# Reshaping a nanobody against a bacterial DNA repair methyltransferase

How does a binder cover exposed hydrophobic side chains while satisfying the charges and backbone groups between them? That is the problem at this site on bacterial methylated-DNA--[protein]-cysteine S-methyltransferase, where phenylalanines, valines and prolines lie among polar residues, largely in loops.

Target sequence: MKKDQIVHHFIFQTNFGYSAIFYKKSPFLLTRIILPETNHKNKRQNYKPHQKAIIISKSIIDYFNGVPVHMLKPSWEWLDAGELTELQKSVYSATVKIPYGKLSSYKKIAQAINRPNAYRFVGATLAKNPFPILIPCHRVIRSNNTIGQFAGGKNLKIKMIELERDTVKKFNFKPLSSNHL

Starting nanobody: QVQLVESGGGLVQAGGSLRLSCAASRRVSIIYVMAWFRQAPGKEREFVAKIETMDDIKTYGDSVKGRFTISRDKGKNTVYLQMDSLKPEDTAVYYCAAIIAEYRGGRASLEEYWGQGTQVTVSS

The two are predicted to dock like this:
């Protein structure tokens, strides 16, 4: 029965291009997030998306507009784990803990899952992340500060890191003119 | 329009304590940062403390570390500044500030809001 559930999709526009999500219904399970591309051909959709697909897509749109995803806590209750191993899930769970606007390393993730020498496994697991943005693999780079691989390509990874960095600069507030004194 | 309203200011003796509050005047979608700044007469406005709500990350200005504590009430969109071991140099107008998500036409952006300020005076 698991293999034969219908997978639906919802395509939506972001500031970084068209993105999509894939999901099952009854119950709702998110199966994949497709990172945006600038050269998308518009695809028509002839159906109303599930209410949770609308909510998730709005959060992704807001993310690419520099508004952090605040209300969506990743959970295997509504994220389809599929064929993920427990060790892969532990990589994703450690990755989710990286705060918005901060970076971590493959080494630190490997340490966090009690596999301190498993850098290659961590890298491969994050490159296959089915839920980018929600599981923020773009925040994981090499210990020497080089970018590493990313499902959406290295250029998008850099732009997402820059987007979060620029957004958190707003958390220091704009300098106020002293002439308001 | 969102207005931030400070309360809890006043006169206190050196070594004393005060607790400032700041609340949003209306319901808001999501507050990402709540902060306190202060400005003494003839001086530039100074960062005091902030809390980033997503991860409860607290940051303090060097002059207040160890003496001031920022906190918030998640249910009421209210931020507090507990000020202990007050000194005369803490005398200033204290301003609340926030970074809030605003939704216009279904599109969100982060906007910066400021309160009117509340006077804190620390006598020696």
């Amino acid at each position: 029965m698991k293999k034969d559930q219908i997978v639906h999709h919802f395509i939506f526009q972001t500031n970084f291009g068209y993105s999509a999500i894939f999901y099952k219904k009854s119950p709702f399970l998110l199966t994949r997030i497709i990172l945006p591309e600038t050269n998308h051909k518009n695809k028509r959709q002839n159906y109303k998306p599930h209410q949770k697909a609308i909510i998730i897509s709005k959060s992704i749109i807001d993310y690419f507009n520099g508004v952090p995803v605040h209300m969506l806590k990743p959970s295997w209750e509504w994220l389809d784990a599929g064929e993920l191993t427990e060790l892969q899930k532990s990589v994703y769970s450690a990755t989710v803990k990286i705060p918005y606007g901060k970076l971590s390393s493959y080494k630190k993730i490997a340490q966090a899952i009690n596999r301190p020498n498993a850098y290659r496994f961590v890298g491969a697991t994050l490159a296959k992340n089915p839920f980018p943005i929600l599981i923020p693999c773009h925040r994981v780079i090499r210990s020497n500060n080089t970018i590493g691989q990313f499902a959406g390509g290295k250029n998008l990874k850099i732009k997402m890191i820059e987007l979060e960095r620029d957004t958190v600069k707003k958390f220091n507030f704009k300098p106020l003119s002293s002439n308001h004194l | 329009q969102v207005q931030l309203v400070e309360s809890g200011g006043g006169l206190v003796q050196a070594g004393g304590s005060l607790r400032l509050s700041c609340a949003a005047s209306r319901r808001v979608s999501i507050i990402y940062v709540m902060a306190w700044f202060r400005q003494a007469p003839g001086k530039e406005r100074e960062f005091v403390a902030k809390i980033e709500t997503m991860d409860d990350i607290k940051t303090y200005g060097d002059s207040v570390k160890g003496r001031f504590t920022i906190s918030r009430d998640k249910g009421k969109n209210t931020v507090y500044l507990q000020m202990d071991s007050l000194k005369p140099e803490d005398t200033a107008v204290y301003y609340c500030a926030a970074i809030i998500a605003e939704y216009r036409g279904g599109r969100a952006s982060l906007e910066e809001y400021w309160g009117q300020g509340t006077q804190v005076t620390v006598s020696s």

All structures and outcomes come from computational prediction, with no experimental confirmation. Numbering runs sequentially along each chain instead of following an antibody scheme.

Initially, all three binding loops (CDRs) and part of the framework gather around target Phe171 and Phe173. CDR1 also meets target His70, CDR2 reaches Pro99, and CDR3 reaches Asp62. Each trial makes replacements in the best nanobody so far, called the reference.

## Trial 1: isoleucine 30 to glycine, alanine 108 to proline

Ile30 in CDR1 rests on target His70. Ala108 in CDR3 touches target Asp62 and Val67, and its backbone hydrogen-bonds to Asn65.

The pair improves predicted binding and becomes the reference. Pro108 lies against the same three residues without the hydrogen bond. The pose shifts, and binder Ser29 bonds to target His70. Glycine may make room while proline stiffens CDR3, but their effects cannot be separated.

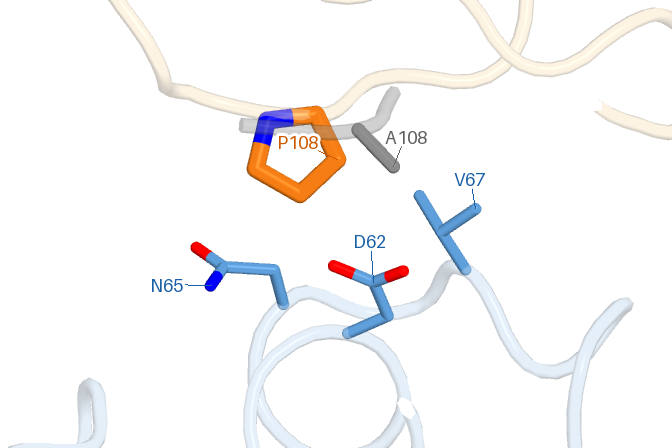
Alanine 108 to proline beside target Asp62, Asn65 and Val67, with the old side chain gray, the new orange and the target blue. The close-ups each come from a single predicted structure, whose polar contacts are dashed; the text goes by what most predictions agree on, which may be fewer bonds.

## Trial 2: proline 108 to serine, glutamate 112 to glutamine

In CDR3, Pro108 contacts target Asp62, Asn65 and Val67, while Glu112 leans on target Phe173.

The variant is predicted to bind about as well as the reference, which stays. Ser108 hydrogen-bonds to target Asp62 and Asn65, and Gln112 to the backbone of target Lys174. Binder Ser29 loses its bonds to target His70, perhaps cancelling those gains.

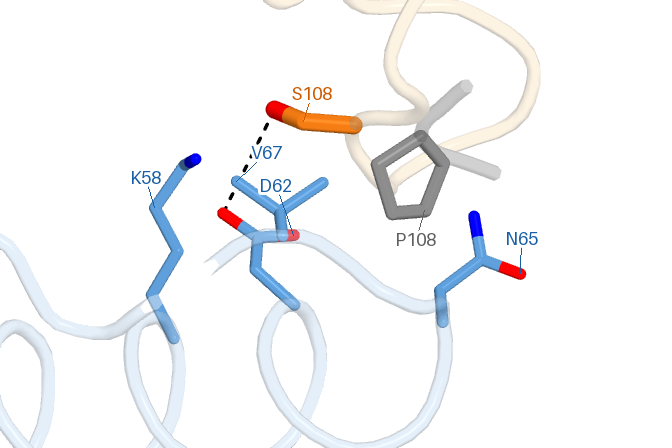
Proline 108 to serine near target Asp62, Asn65 and Val67.

## Trial 3: aspartate 55 to tyrosine, isoleucine 99 to valine

Asp55 in CDR2 touches target Pro99 and bonds to the Tyr100 backbone. Ile99 in CDR3 contacts target Phe171 and Phe173.

In predicted binding, this is a large step backward. Val99 keeps both partners, but Tyr55 sits against target Lys73, Pro74 and Val96 in a shifted pose. That rearrangement may be the cost.

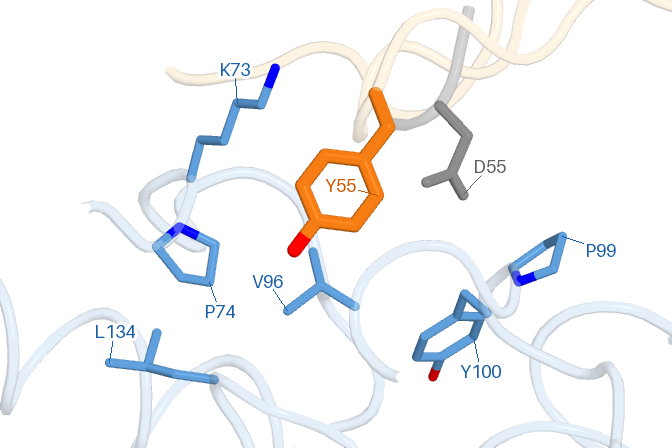
Aspartate 55 to tyrosine with target Lys73, Pro74, Val96, Pro99 and Tyr100.

## Trial 4: aspartate 55 to tyrosine, proline 108 to serine

Asp55 again starts beside target Pro99 and Tyr100, and Pro108 beside target Asp62, Asn65 and Val67.

This combination strengthens modelled binding and is carried forward. Tyr55 preserves the aspartate's contacts, Ser108 hydrogen-bonds to target Asp62 and Asn65, and binder Tyr32 regains a bond to the backbone of target Pro68. Neither replacement brought a gain in its earlier pairing, so their value seems to depend on context.

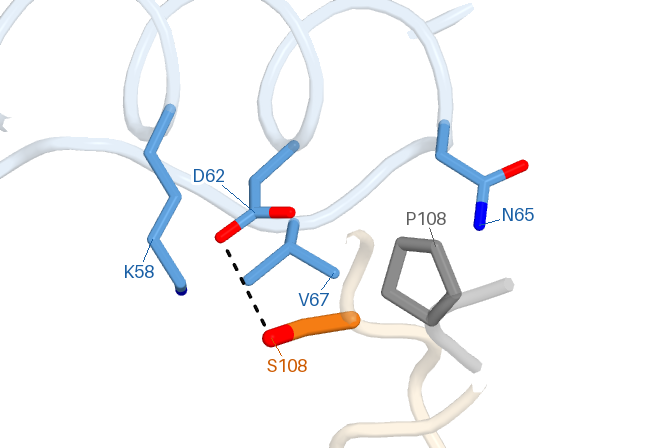
Proline 108 to serine beside target Lys58, Asp62, Asn65 and Val67.

## Trial 5: tyrosine 32 to isoleucine, tyrosine 55 to phenylalanine

Tyr32 in CDR1 touches target Val67, Pro68, His70 and Phe171, and Tyr55 touches target Pro99. Both hydrogen-bond to the target's backbone.

The variant is predicted to be a far weaker binder and cannot be placed reliably. Losing both hydroxyls and one broad ring could explain this.

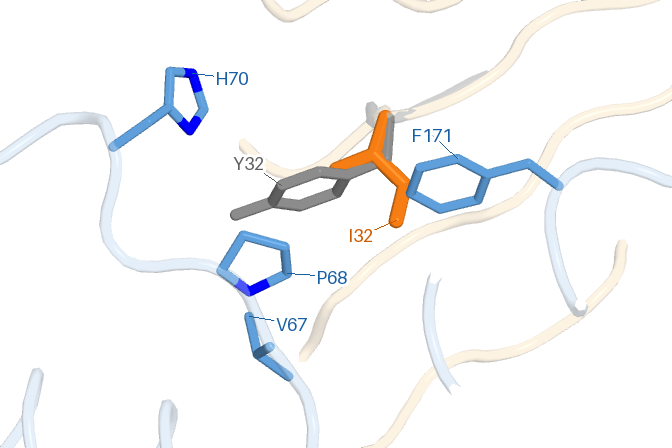
Tyrosine 32 to isoleucine, overlaid on the reference pose, with target Val67, Pro68, His70 and Phe171.

## Trial 6: glutamate 52 to valine, arginine 107 to tyrosine

Glu52 in CDR2 lies against target Phe171. Arg107 in CDR3 hydrogen-bonds to target Asn15 and touches Ile61 and Asn65.

Computed binding falls far below the reference, leaving no trustworthy pose. Tyrosine may be unable to reproduce arginine's flexible reach, though the valine could also be responsible.

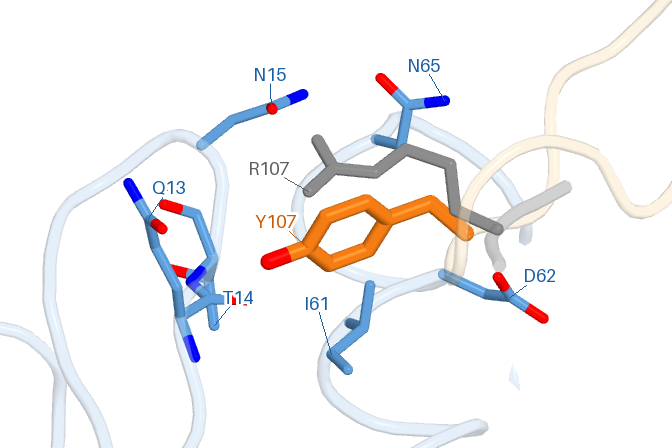
Arginine 107 to tyrosine, overlaid on the reference pose, near target Asn15, Ile61 and Asn65.

## Trial 7: arginine 107 to tyrosine, serine 109 to aspartate

Arg107 bonds to target Asn15, whereas nearby Ser109 only grazes target Asn65 and Val67.

These replacements greatly weaken predicted binding, and the new contacts are uncertain. Removing a positive charge and adding a negative one may suit the region around target Asp62 poorly.

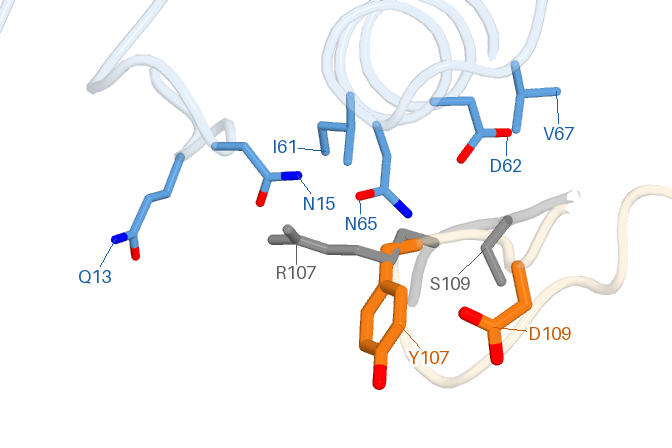
Arginine 107 to tyrosine and serine 109 to aspartate, overlaid on the reference pose, near target Asn15, Asp62 and Asn65.

## Trial 8: tyrosine 55 to phenylalanine, arginine 107 to serine

Tyr55 bonds to the backbone of target Tyr100, and Arg107 to target Asn15.

This variant is expected to be a much weaker binder, with no dependable pose. Every loss of Arg107 has fared badly, suggesting that it matters, although it is never replaced alone.

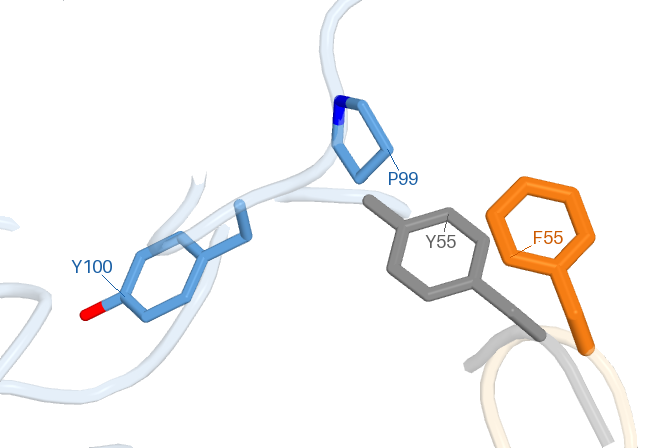
Tyrosine 55 to phenylalanine, overlaid on the reference pose, beside target Pro99 and Tyr100.

## Trial 9: isoleucine 99 to valine, tyrosine 103 to arginine

In CDR3, Ile99 touches target Phe173 and Tyr103 rests on target Lys58.

For predicted binding, this is neither a gain nor a loss, and the reference stands. Val99 still reaches target Phe173, and Arg103 forms a salt bridge with target Asp62. The cost of stripping water from those charges may offset their attraction.

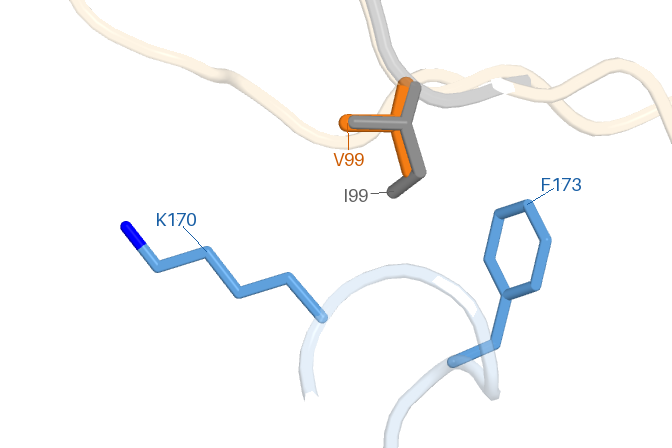
Isoleucine 99 to valine near target Lys170 and Phe173.

## Trial 10: alanine 35 to proline, glutamate 112 to isoleucine

Ala35 in CDR1 and Glu112 both contact target Phe173, and the glutamate also bonds to the backbone of target Lys174.

The pair sharply weakens modelled binding, and no convincing pose emerges. Proline may distort the strand beneath target Phe173, while isoleucine's side chain cannot hydrogen-bond.

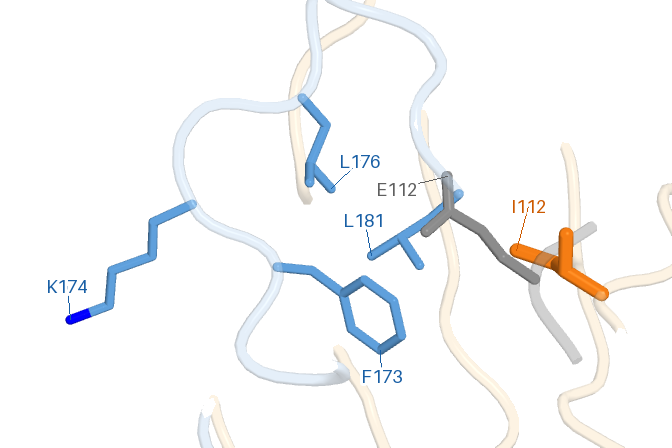
Glutamate 112 to isoleucine near target Phe173, Lys174 and Leu176.

## Trial 11: lysine 50 to glutamine, tyrosine 103 to lysine, serine 108 to leucine

Lys50 in CDR2 hydrogen-bonds to target Asn172 and the Phe171 backbone. Tyr103 touches target Lys58, and Ser108 bonds to target Asp62 and Asn65.

The result is a far weaker predicted binder whose placement is unclear. Polar contacts in two separate patches may be disrupted at once.

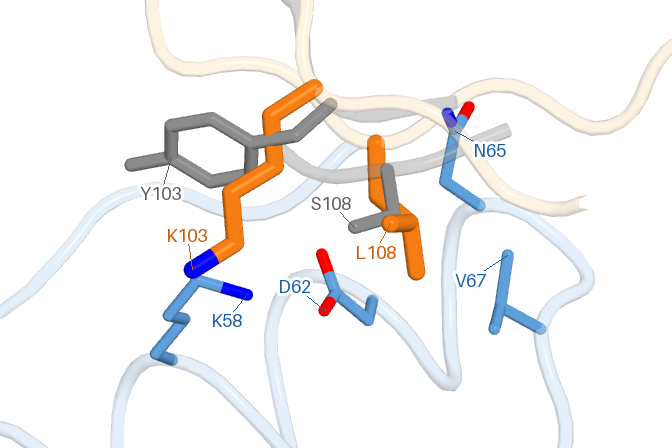
Serine 108 to leucine and tyrosine 103 to lysine, overlaid on the reference pose, near target Lys58, Asp62 and Asn65.

## Trial 12: methionine 54 to glutamine, isoleucine 99 to alanine, glutamate 112 to glutamine

Met54 in CDR2 touches target Pro68, His70, Tyr100 and Phe171. Binder Ile99 and Glu112 both meet target Phe173.

In predicted binding, this improves on the reference and replaces it. The pose shifts: Gln54 bonds to the backbone of target Tyr100, Ala99 touches target Phe171, and Gln112 bonds to the backbone of target Lys170 while contacting both phenylalanines. The smaller alanine may let the rings settle differently as the amides satisfy backbone groups, but no single replacement can be credited.

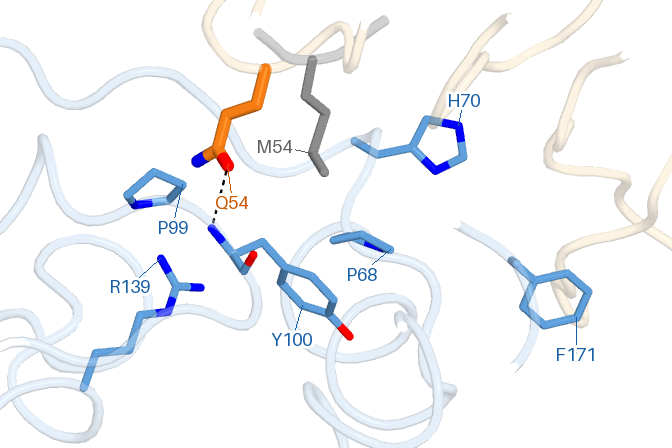
Methionine 54 to glutamine among target Pro68, His70, Tyr100 and Phe171.

## Trial 13: alanine 98 to phenylalanine, leucine 110 to valine

In CDR3, Ala98 scarcely reaches target Phe173, while Leu110 spans target Val67 and Phe171.

The replacements severely weaken computed binding, leaving the pose unresolved. Phenylalanine may crowd the loop's base, and valine may be too short to bridge the two patches.

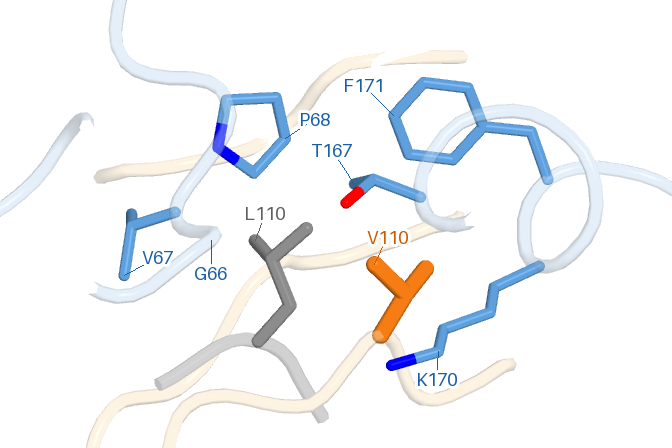
Leucine 110 to valine near target Val67, Pro68 and Phe171.

## Trial 14: serine 29 to aspartate, tyrosine 55 to methionine, alanine 99 to glutamate

Ser29 in CDR1 bonds to target His70. Tyr55 now touches target Lys97 and Pro99 and bonds to the Val96 backbone. Ala99 meets target Phe171.

The variant is predicted to bind far more weakly, without a reliable pose. Burying glutamate's charge against an aromatic ring is one plausible cause.

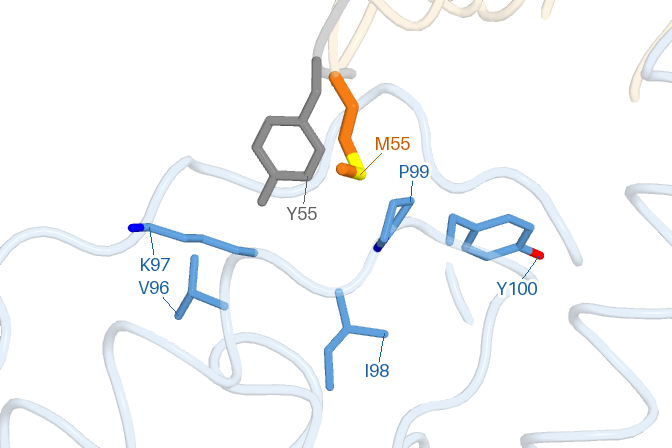
Tyrosine 55 to methionine, overlaid on the reference pose, near target Val96, Lys97 and Pro99.

## Trial 15: glycine 30 to arginine, tyrosine 103 to arginine

Gly30 only brushes target Val69 and His70. Tyr103 now bonds to target Asp62 and rests on His70.

For modelled binding, this is a step backward. Both arginines form salt bridges with target Asp62, but binder Ser29 loses a bond to target His70, and binder Tyr32 leaves target Val69 and Tyr100. The charge pairs apparently do not repay the disturbance to CDR1.

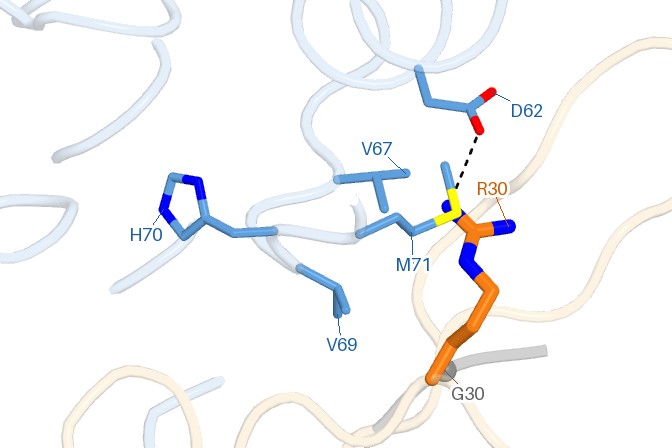
Glycine 30 to arginine near target Asp62, His70 and Met71.

## Trial 16: glutamine 54 to isoleucine, serine 109 to tryptophan

Gln54 bonds to the backbone of target Tyr100, and Ser109 lightly contacts target Val67.

The pair greatly weakens predicted binding, and its contacts cannot be assigned. Isoleucine lacks the bonding amide, and tryptophan may be too bulky here.

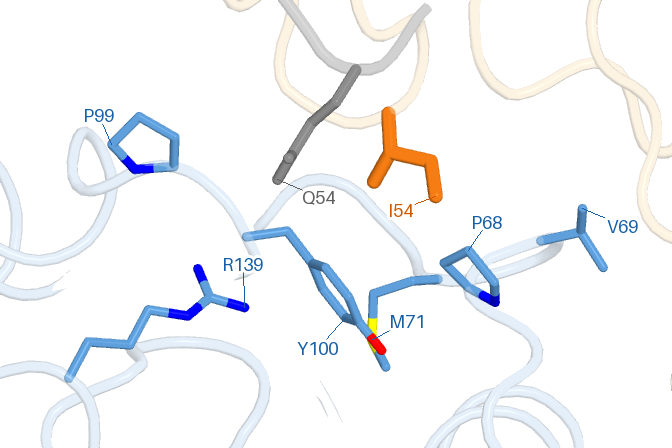
Glutamine 54 to isoleucine near target Pro68, Pro99 and Tyr100.

## What this target wants from a binder

The best design comes from trial 12 and is predicted to bind far better than the start. It carries Gly30, Gln54, Tyr55, Ala99, Ser108 and Gln112.

Final sequence: QVQLVESGGGLVQAGGSLRLSCAASRRVSGIYVMAWFRQAPGKEREFVAKIETQYDIKTYGDSVKGRFTISRDKGKNTVYLQMDSLKPEDTAVYYCAAAIAEYRGGRSSLEQYWGQGTQVTVSS

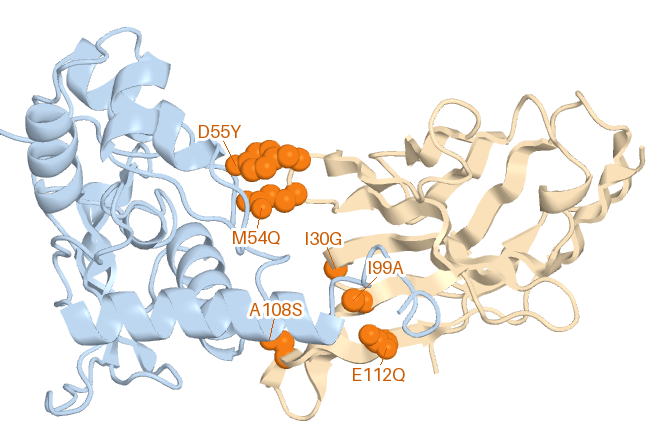
The final complex, with the target pale blue, the binder pale orange and side chains that differ from the start as orange spheres.

The predictions favor a largely hydrophobic seat for the target's two phenylalanines. Binder Val33, Ala35, Phe37, Ala97 and Trp114 surround target Phe173, while binder Tyr32, Ala99 and Leu110 meet target Phe171, mixing small side chains with larger ones.

Around this seat, they favor hydrogen-bonding groups. Binder Lys50, Gln54, Tyr55 and Gln112 engage the target's backbone, Ser29 holds target His70, and Tyr103 and Ser108 share target Asp62. They also favor retaining binder Arg107, although the final contacts do not explain why.

They disfavor variants that remove these polar groups, put proline, bulk or negative charge into the seat, or crowd target Asp62 with arginines. Because replacements always come in combination, each preference for a single position remains an inference.